# Tuning a helical minibinder against an ArnR1-like winged helix protein

The target was an archaeal ArnR1-like winged helix-turn-helix domain-containing protein, or possibly one domain of it: MRIISDILSVILDEGETNKTTLLHRANLDSRLLNKYLSRLCNAGLIEVENRKGKMSVRITDKGTRFIVLYKELRQMVNGKVEAVKDSTNKARKNI

The starting design was an 83-residue minibinder: SSSSSSSSSKAAILEAKAAIEFVEMFLDLFKDSDDEAVKQAKDLKAKLEDIAKKLEKEDADSEELKKEVKKTLKNIMKVADKV

Modelled complex:
Amino acid sequence: MRIISDILSVILDEGETNKTTLLHRANLDSRLLNKYLSRLCNAGLIEVENRKGKMSVRITDKGTRFIVLYKELRQMVNGKVEAVKDSTNKARKNI
Amino acid sequence: SSSSSSSSSKAAILEAKAAIEFVEMFLDLFKDSDDEAVKQAKDLKAKLEDIAKKLEKEDADSEELKKEVKKTLKNIMKVADKV
Repeated sequence: MRIISDILSVILDEGETNKTTLLHRANLDSRLLNKYLSRLCNAGLIEVENRKGKMSVRITDKGTRFIVLYKELRQMVNGKVEAVKDSTNKARKNI
Repeated sequence: SSSSSSSSSKAAILEAKAAIEFVEMFLDLFKDSDDEAVKQAKDLKAKLEDIAKKLEKEDADSEELKKEVKKTLKNIMKVADKV
């Protein structure tokens, strides 16, 4: 799950990205990245588009929901959730 | 100064429901996998559904059920990280 979280986070941050960026930012080899991209696409978490021989990757609404849930649950398990319960016009945590 | 009373049981129910939603999406992501971790995640989801039902009824010891939610959340995250 950590590798998938890293891939989705890179795509979310970039908005629309390519395989070269994903290889470098997620620190993955090509075979492993292809396996994860295929799985994510089949589940509808990302969309892959070929435009004139160039691969483009973007996150779906379902994919965004998935990574948000994962990060929230990880925070709950780690016990650093106290400041997030009362969402007023306060700053979110910075990454 | 908001009034938020007895929030611990409501919080546990919300945590359980969030984890159930996550596991549903996780199971769909790995629906073609025979991995032991995927099978374990399915069992942990069923456990959370049962715990959430018990918390909503308030017929059981809610402190024990809240502990079970936290324990089950930890197990879900461990199992998910194996895949």

The site lay mostly on the target's helices. Binder helix 1 laid F22 against target M1, F66, L69, Y70 and L73, and fitted L29 among target I4, R39, L40, A43, L45 and F66. Binder helix 3 set M77 against target Y70, L73, R74 and V77. Around this largely hydrophobic surface, the target's R39, K62, R65 and R74 paired with acidic binder side chains.

All structures and outcomes here were computed rather than measured, with each effect judged by comparing how predicted interfaces scored. Each mutant was made from the best design so far and compared with it.

## The middle and end of helix 1

The first mutant combined M25I and F30Y, and it was a better predicted binder. Isoleucine kept the methionine's contacts with target K62 and F66 and added L45, while tyrosine lay against target I4 and R39 just as phenylalanine had. Binder F26 also reached target F66. Packing may have improved locally, but neither mutation could be credited alone. Both were carried forward.

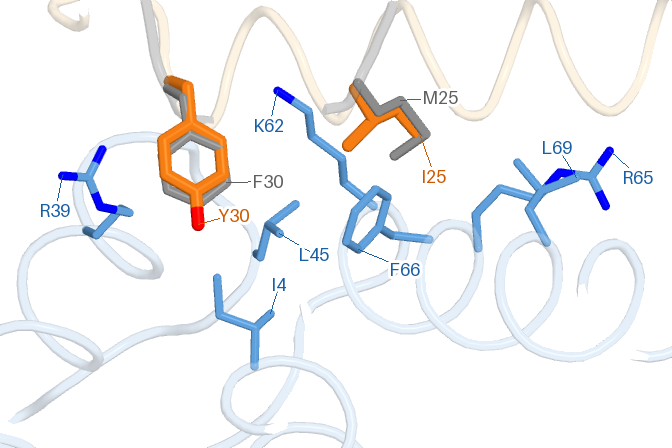
M25I and F30Y, with old side chains in gray, new ones in orange, and target residues including I4, R39, L45, K62 and F66 in blue. Dashes in these pictures mark polar contacts in a single prediction; the discussion ignores those that don't recur across predictions.

With I25E and D81W, predicted binding was weaker. Glutamate formed a salt bridge with target K62 but let go of L45, and binder F26 left target F66. Tryptophan reached target R2 and R74 from a position that had made only glancing contacts. A charge beside the target's hydrophobic F66 may have been costly, though the bulky tryptophan could also have been responsible.

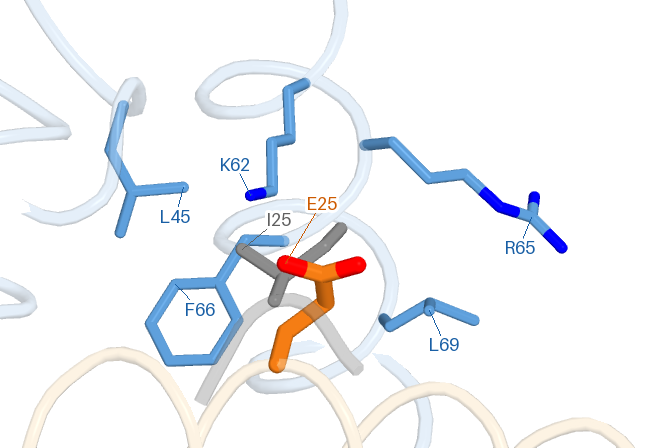
I25E with target L45, K62, R65, F66 and L69.

A19R, F22L, F26A and L29A together were predicted to be very harmful. Arginine gained a salt bridge with target E72, but the other mutations all shrank hydrophobic side chains. Binder position 22 lost target M1, and position 26 lost target F66. Alanine at 29 only grazed the leucine's patch and lacked its backbone hydrogen bond to target R39. The new charge pair probably could not repay so much lost packing.

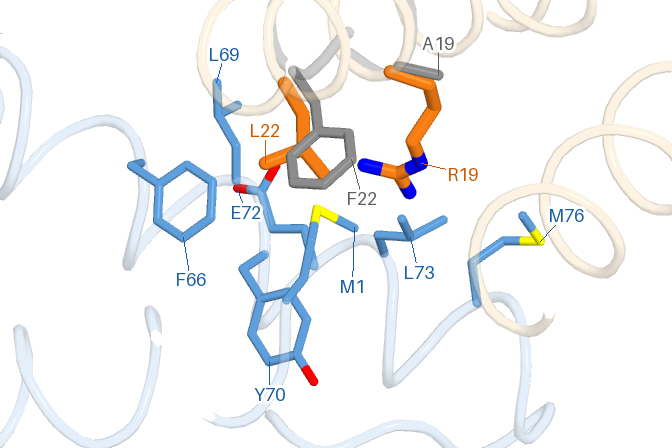
F22L and A19R among target residues including M1, F66, Y70, E72 and L73.

The mutant carrying A18F, A19I, F22I and D81Q was far inferior by the score. The new ring at 18 rested on target L69, and isoleucine at 19 kept target L73. However, isoleucine at 22 missed target M1, and glutamine found no steady partner. Binder F26 and L29 both lost target F66, and binder L73 replaced K74 against target V77. Losing the ring at 22 was a plausible cause, shared with the previous mutant but isolated in neither.

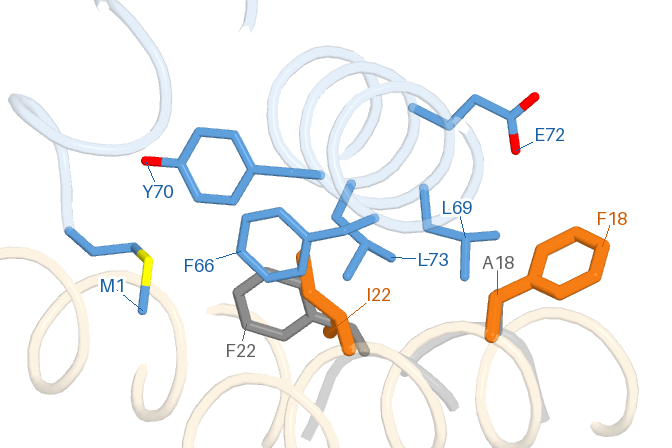
F22I and A18F with target M1, F66, L69, Y70, E72 and L73.

## The two ends of the interface

E15Y and K74N were predicted to be harmless, though no improvement, and were not kept. Tyrosine took over the glutamate's contact with target M76, and asparagine took over the lysine's with target V77. This end of the site seemed to accept quite different side chains.

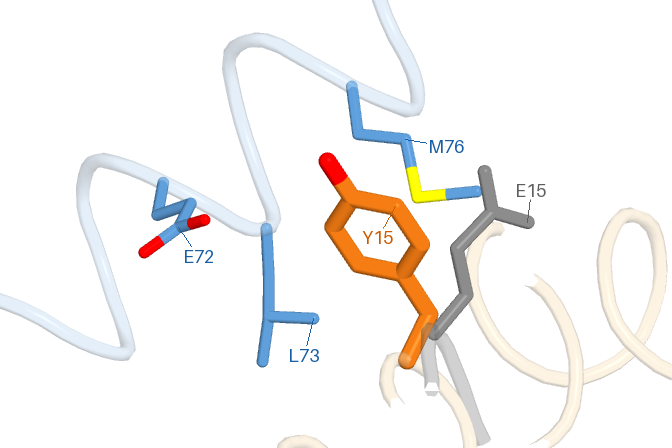
E15Y beside target E72, L73 and M76.

Pairing L29W with K74I gave a much poorer predicted binder. Tryptophan touched target I4, L40, A43 and F66, but lost L45 and R39, including the backbone hydrogen bond. Its neighbours were disturbed too: binder I25 left target L45, and binder F26 left target M1 and F66. Isoleucine at 74 scarcely reached target V77. The spreading losses suggested that tryptophan was too large for the leucine's place.

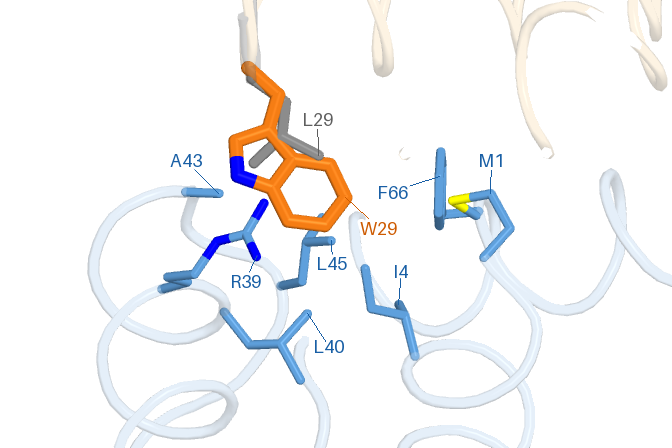
L29W, with the old binder laid onto the new pose, near target I4, R39, L40, A43, L45 and F66.

## Helix 3 and the patch at target K62

Predicted binding grew stronger with S7R, K74Y, A80V and D81E. Where aspartate had only brushed the target, the longer glutamate lay against target Y70 and formed a hydrogen bond with it. Tyrosine at 74 stayed on target V77, valine at 80 stayed on target M1, and position 7 had no steady contact before or after. The glutamate's extra reach was an appealing explanation, though it was never tested alone. This mutant became the best design so far.

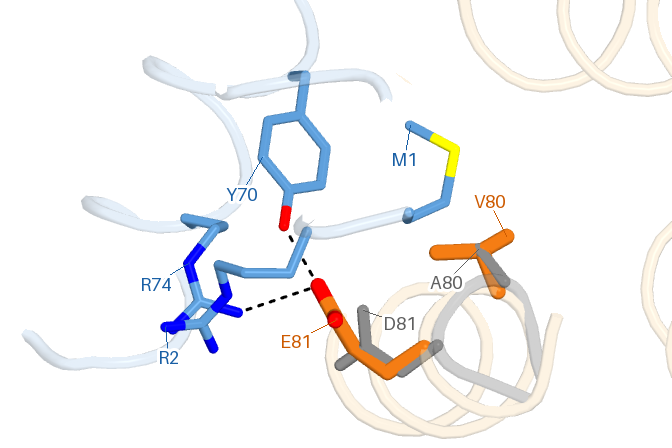
D81E and A80V with target M1, R2, Y70 and R74.

S8K with the reversal I25M came out about level by the score, so the best design so far stood. Position 8 held no target residue either way. Methionine kept target K62 and F66 but gave up L45, and binder F26 lost target F66. These were the very contacts gained in the first mutant, so they appeared dispensable, at least in this background.

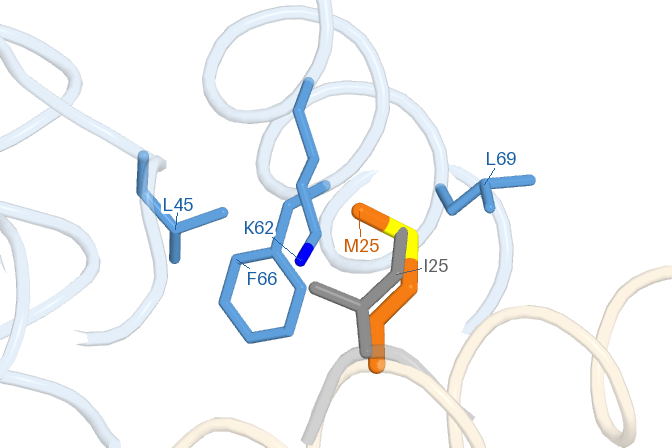
I25M beside target L45, K62, F66 and L69.

## The rim at target M76 and K80

E15K and Y74T left predicted binding about the same. Reversing the charge at 15 broke a salt bridge that the glutamate now made with target K80, but lysine still leaned on target M76. Threonine replaced tyrosine against target V77. Neither the salt bridge nor the ring seemed essential, perhaps because water competes for exposed charges and a small side chain can reach that valine.

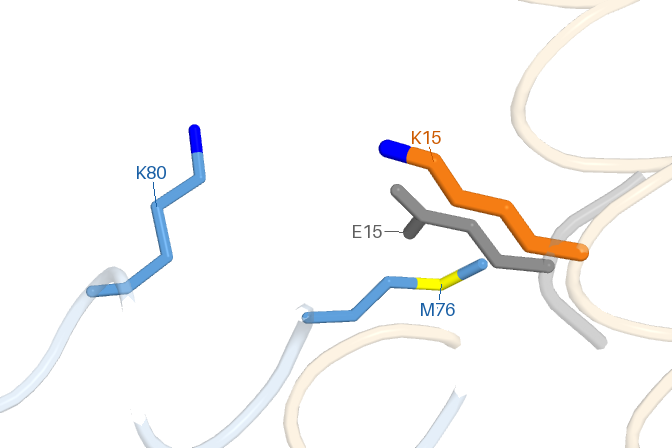
E15K with target M76 and K80.

The combination of E15Y, A16V, D35N and K78A was predicted to be harmful. Tyrosine kept target M76 and lost the salt bridge to target K80, much as lysine just had without penalty. Binder positions 16, 35 and 78 made no lasting target contact in either form. The contacts did not explain this result.

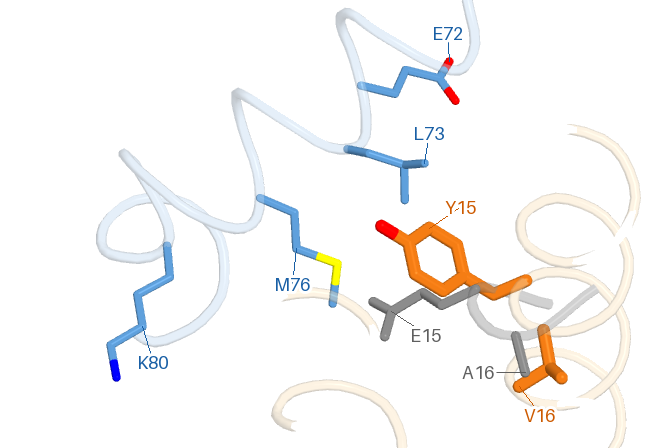
E15Y and A16V near target E72, L73, M76 and K80.

When E15Y came with S3A, S8R and Y74T instead, the mutant was neither a better nor a poorer predicted binder. Tyrosine again held target M76 without the bridge to K80, threonine held target V77, and binder L73 picked up target M76. Positions 3 and 8 stayed out of the interface. This made E15Y a less likely sole cause of the previous decline.

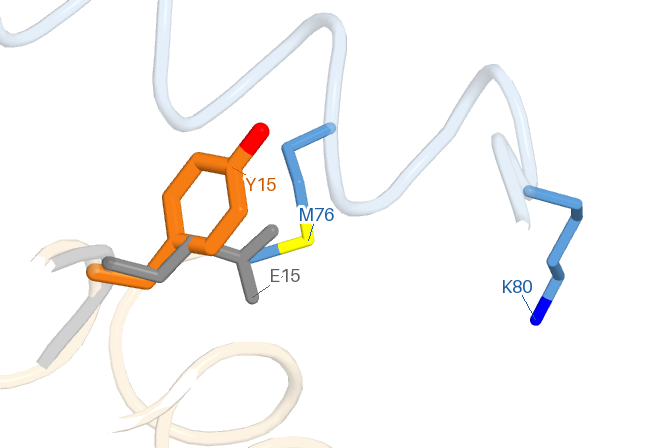
E15Y beside target M76 and K80.

## Across the hydrophobic centre

I25M, Y74L, V80F and E81V made predicted binding much weaker. Valine at 81 lost both the hydrogen bond and the packing with target Y70. Phenylalanine at 80 stayed on target M1 and added a hydrogen bond between backbones, methionine traded target L45 for R65, and leucine kept target V77. On helix 1, binder A19, F22 and F26 lost target L73, M1 and F66, respectively. Since I25M and changes at 74 had been tolerated, suspicion fell on crowding at 80 or the missing glutamate.

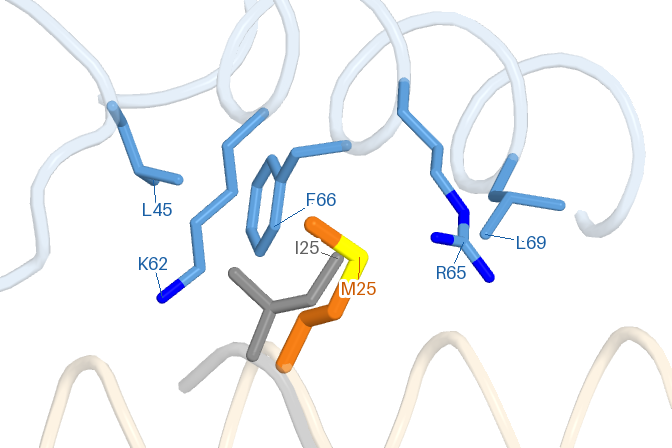
I25M among target L45, K62, R65, F66 and L69.

The mutant with F22M, L29Q, M77D and V80Y was a far poorer predicted binder. It could not be placed reliably on the target, so its new contacts were unknown. Binder F22, L29 and M77 had spanned the hydrophobic surface, with V80 on target M1. Removing a ring while bringing an amide and a charge onto that face probably undermined several anchors at once.

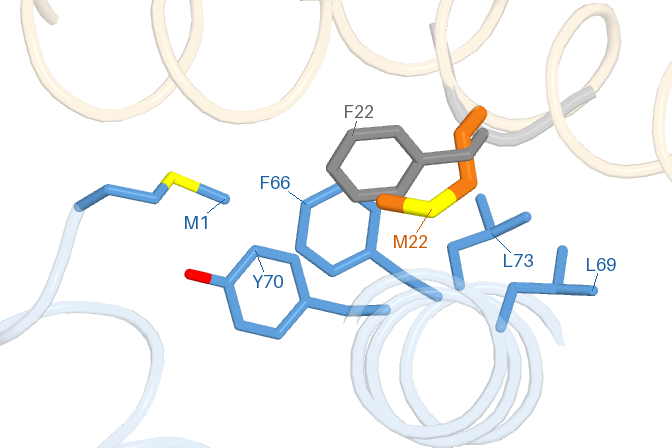
F22M with target M1, F66, L69, Y70 and L73.

E21A and M77H were predicted to be harmless, with no clear gain. Alanine lost the salt bridge to target R65 but still touched L69. Histidine kept the methionine's contacts with target L73, R74 and V77, though not Y70. Binder A19 lost target L73, while the binder's own L73 gained target L73 and M76, which may have made up for the losses.

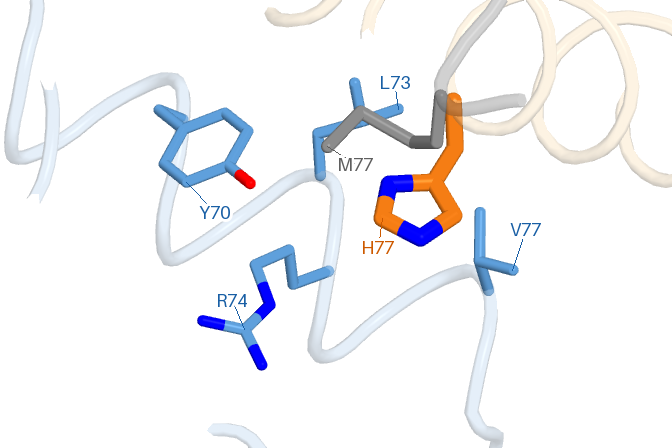
M77H against target Y70, L73, R74 and V77.

## The flanks and the end of helix 1

S8L and E15I made little difference to predicted binding. Position 8 again found no partner. Isoleucine lay on target M76 without the salt bridge to K80, and binder L73 gained target L73, M76 and V77. Every side chain tried at 15 had reached target M76, suggesting that a short stretch of carbon was enough for that contact.

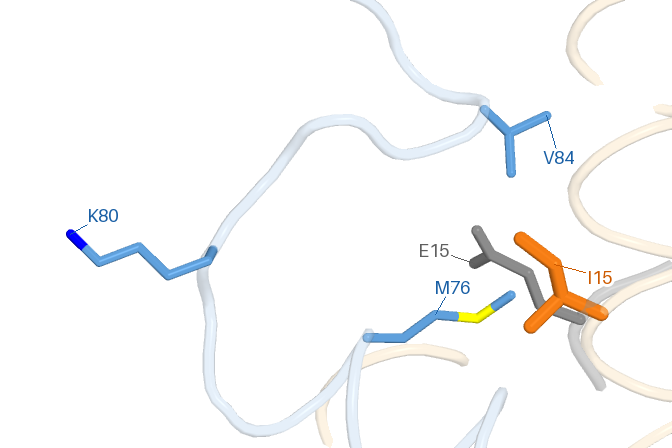
E15I near target M76, K80 and V84.

A mutant with K31R and K66P was roughly equal by the score. The loop lysine at 31 had only skimmed target N42, and arginine made no steady contact. Position 66 lay outside the interface. Proline often disrupts helices, so its tolerance in helix 3 was no assurance that the fold would be stable.

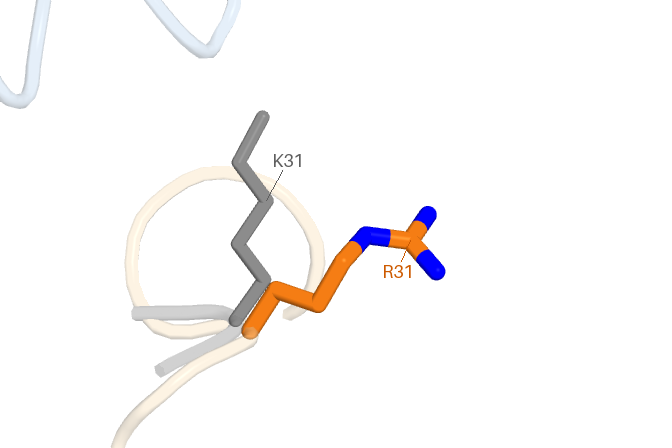
K31R, with the old binder laid onto the new pose and no target residue close enough to draw.

Taken together, A18K, L29M, K70Q and V83F were predicted to be neutral. Lysine at 18 reached target L69 and formed a salt bridge with E72. Glutamine at 70 rested on target K80, removing a close pairing of like charges, and the backbone at 83 formed hydrogen bonds with target M1 and Y36. Methionine at 29 lost target I4, L40 and L45, while binder F22 and F26 lost target M1 and F66, respectively. Gains and losses may have cancelled. Unlike alanine or tryptophan, the flexible methionine also preserved the backbone hydrogen bond to target R39.

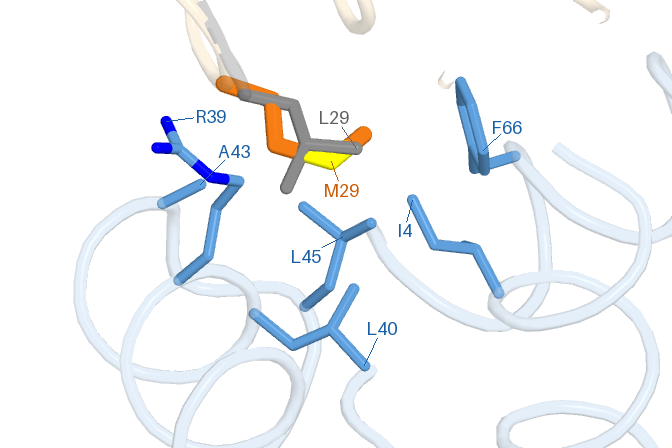
L29M among target I4, R39, L40, A43, L45 and F66.

With S8K, I25M, D28N and Y74T, predicted binding was essentially unchanged. Neutral asparagine gave up the aspartate's salt bridge to target K62 and only brushed A43 and K62. As before, methionine lost target L45, binder F26 lost target F66, threonine kept target V77, and position 8 stayed clear. Another peripheral salt bridge thus appeared optional.

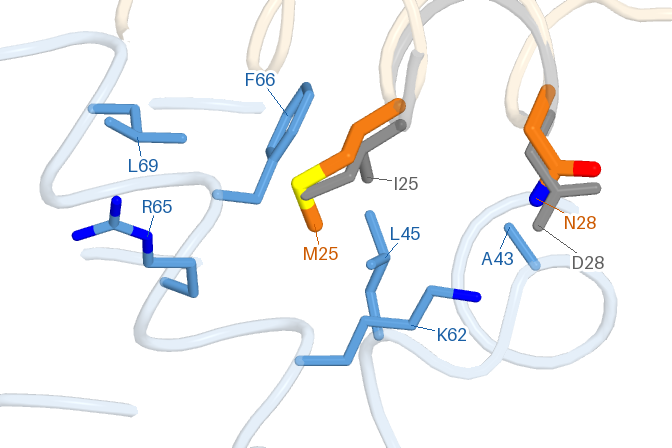
I25M and D28N with target A43, L45, K62, R65, F66 and L69.

## What the target wants from a binder

The best design overall carried S7R, M25I, F30Y, K74Y, A80V and D81E. It was a better predicted binder than the start, with a confidently modelled interface.

Its sequence was: SSSSSSRSSKAAILEAKAAIEFVEIFLDLYKDSDDEAVKQAKDLKAKLEDIAKKLEKEDADSEELKKEVKKTLYNIMKVVEKV

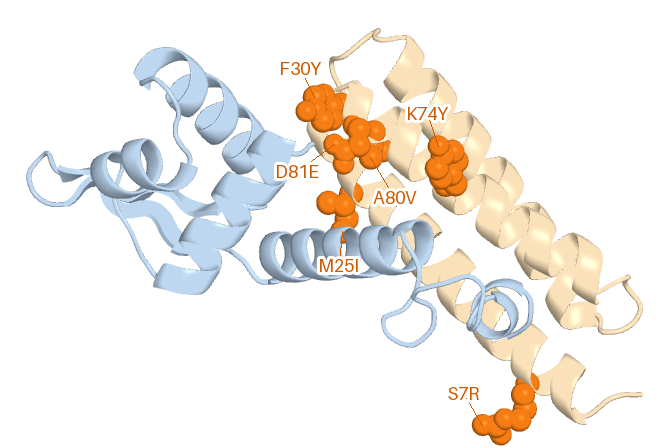
The final complex, with the target in pale blue, the binder in pale orange and side chains that differ from the start as orange spheres.

The predictions favored a hydrophobic face on binder helix 1, with phenylalanines at 22 and 26 over target M1 and F66, and a leucine-sized side chain at 29 whose backbone could bond to target R39. Isoleucine or methionine suited position 25, with tyrosine nearby at 30. On helix 3, they favored valine at 80 and a glutamate at 81 that reached target Y70, while methionine or histidine served at 77. Because mutations always came in groups, these preferences remained inferences.

Binder positions 8, 15 and 74 accepted varied side chains, and the salt bridges from 15, 21 and 28 could each be lost in mutants with little predicted change. The predictions disfavored combinations that removed the ring at 22, made 29 tiny, very bulky or polar, put an acid at 25 or 77, or placed a large ring at 80 or 81. For this target, they favored preserving the fit of the hydrophobic centre over adding charge pairs around it.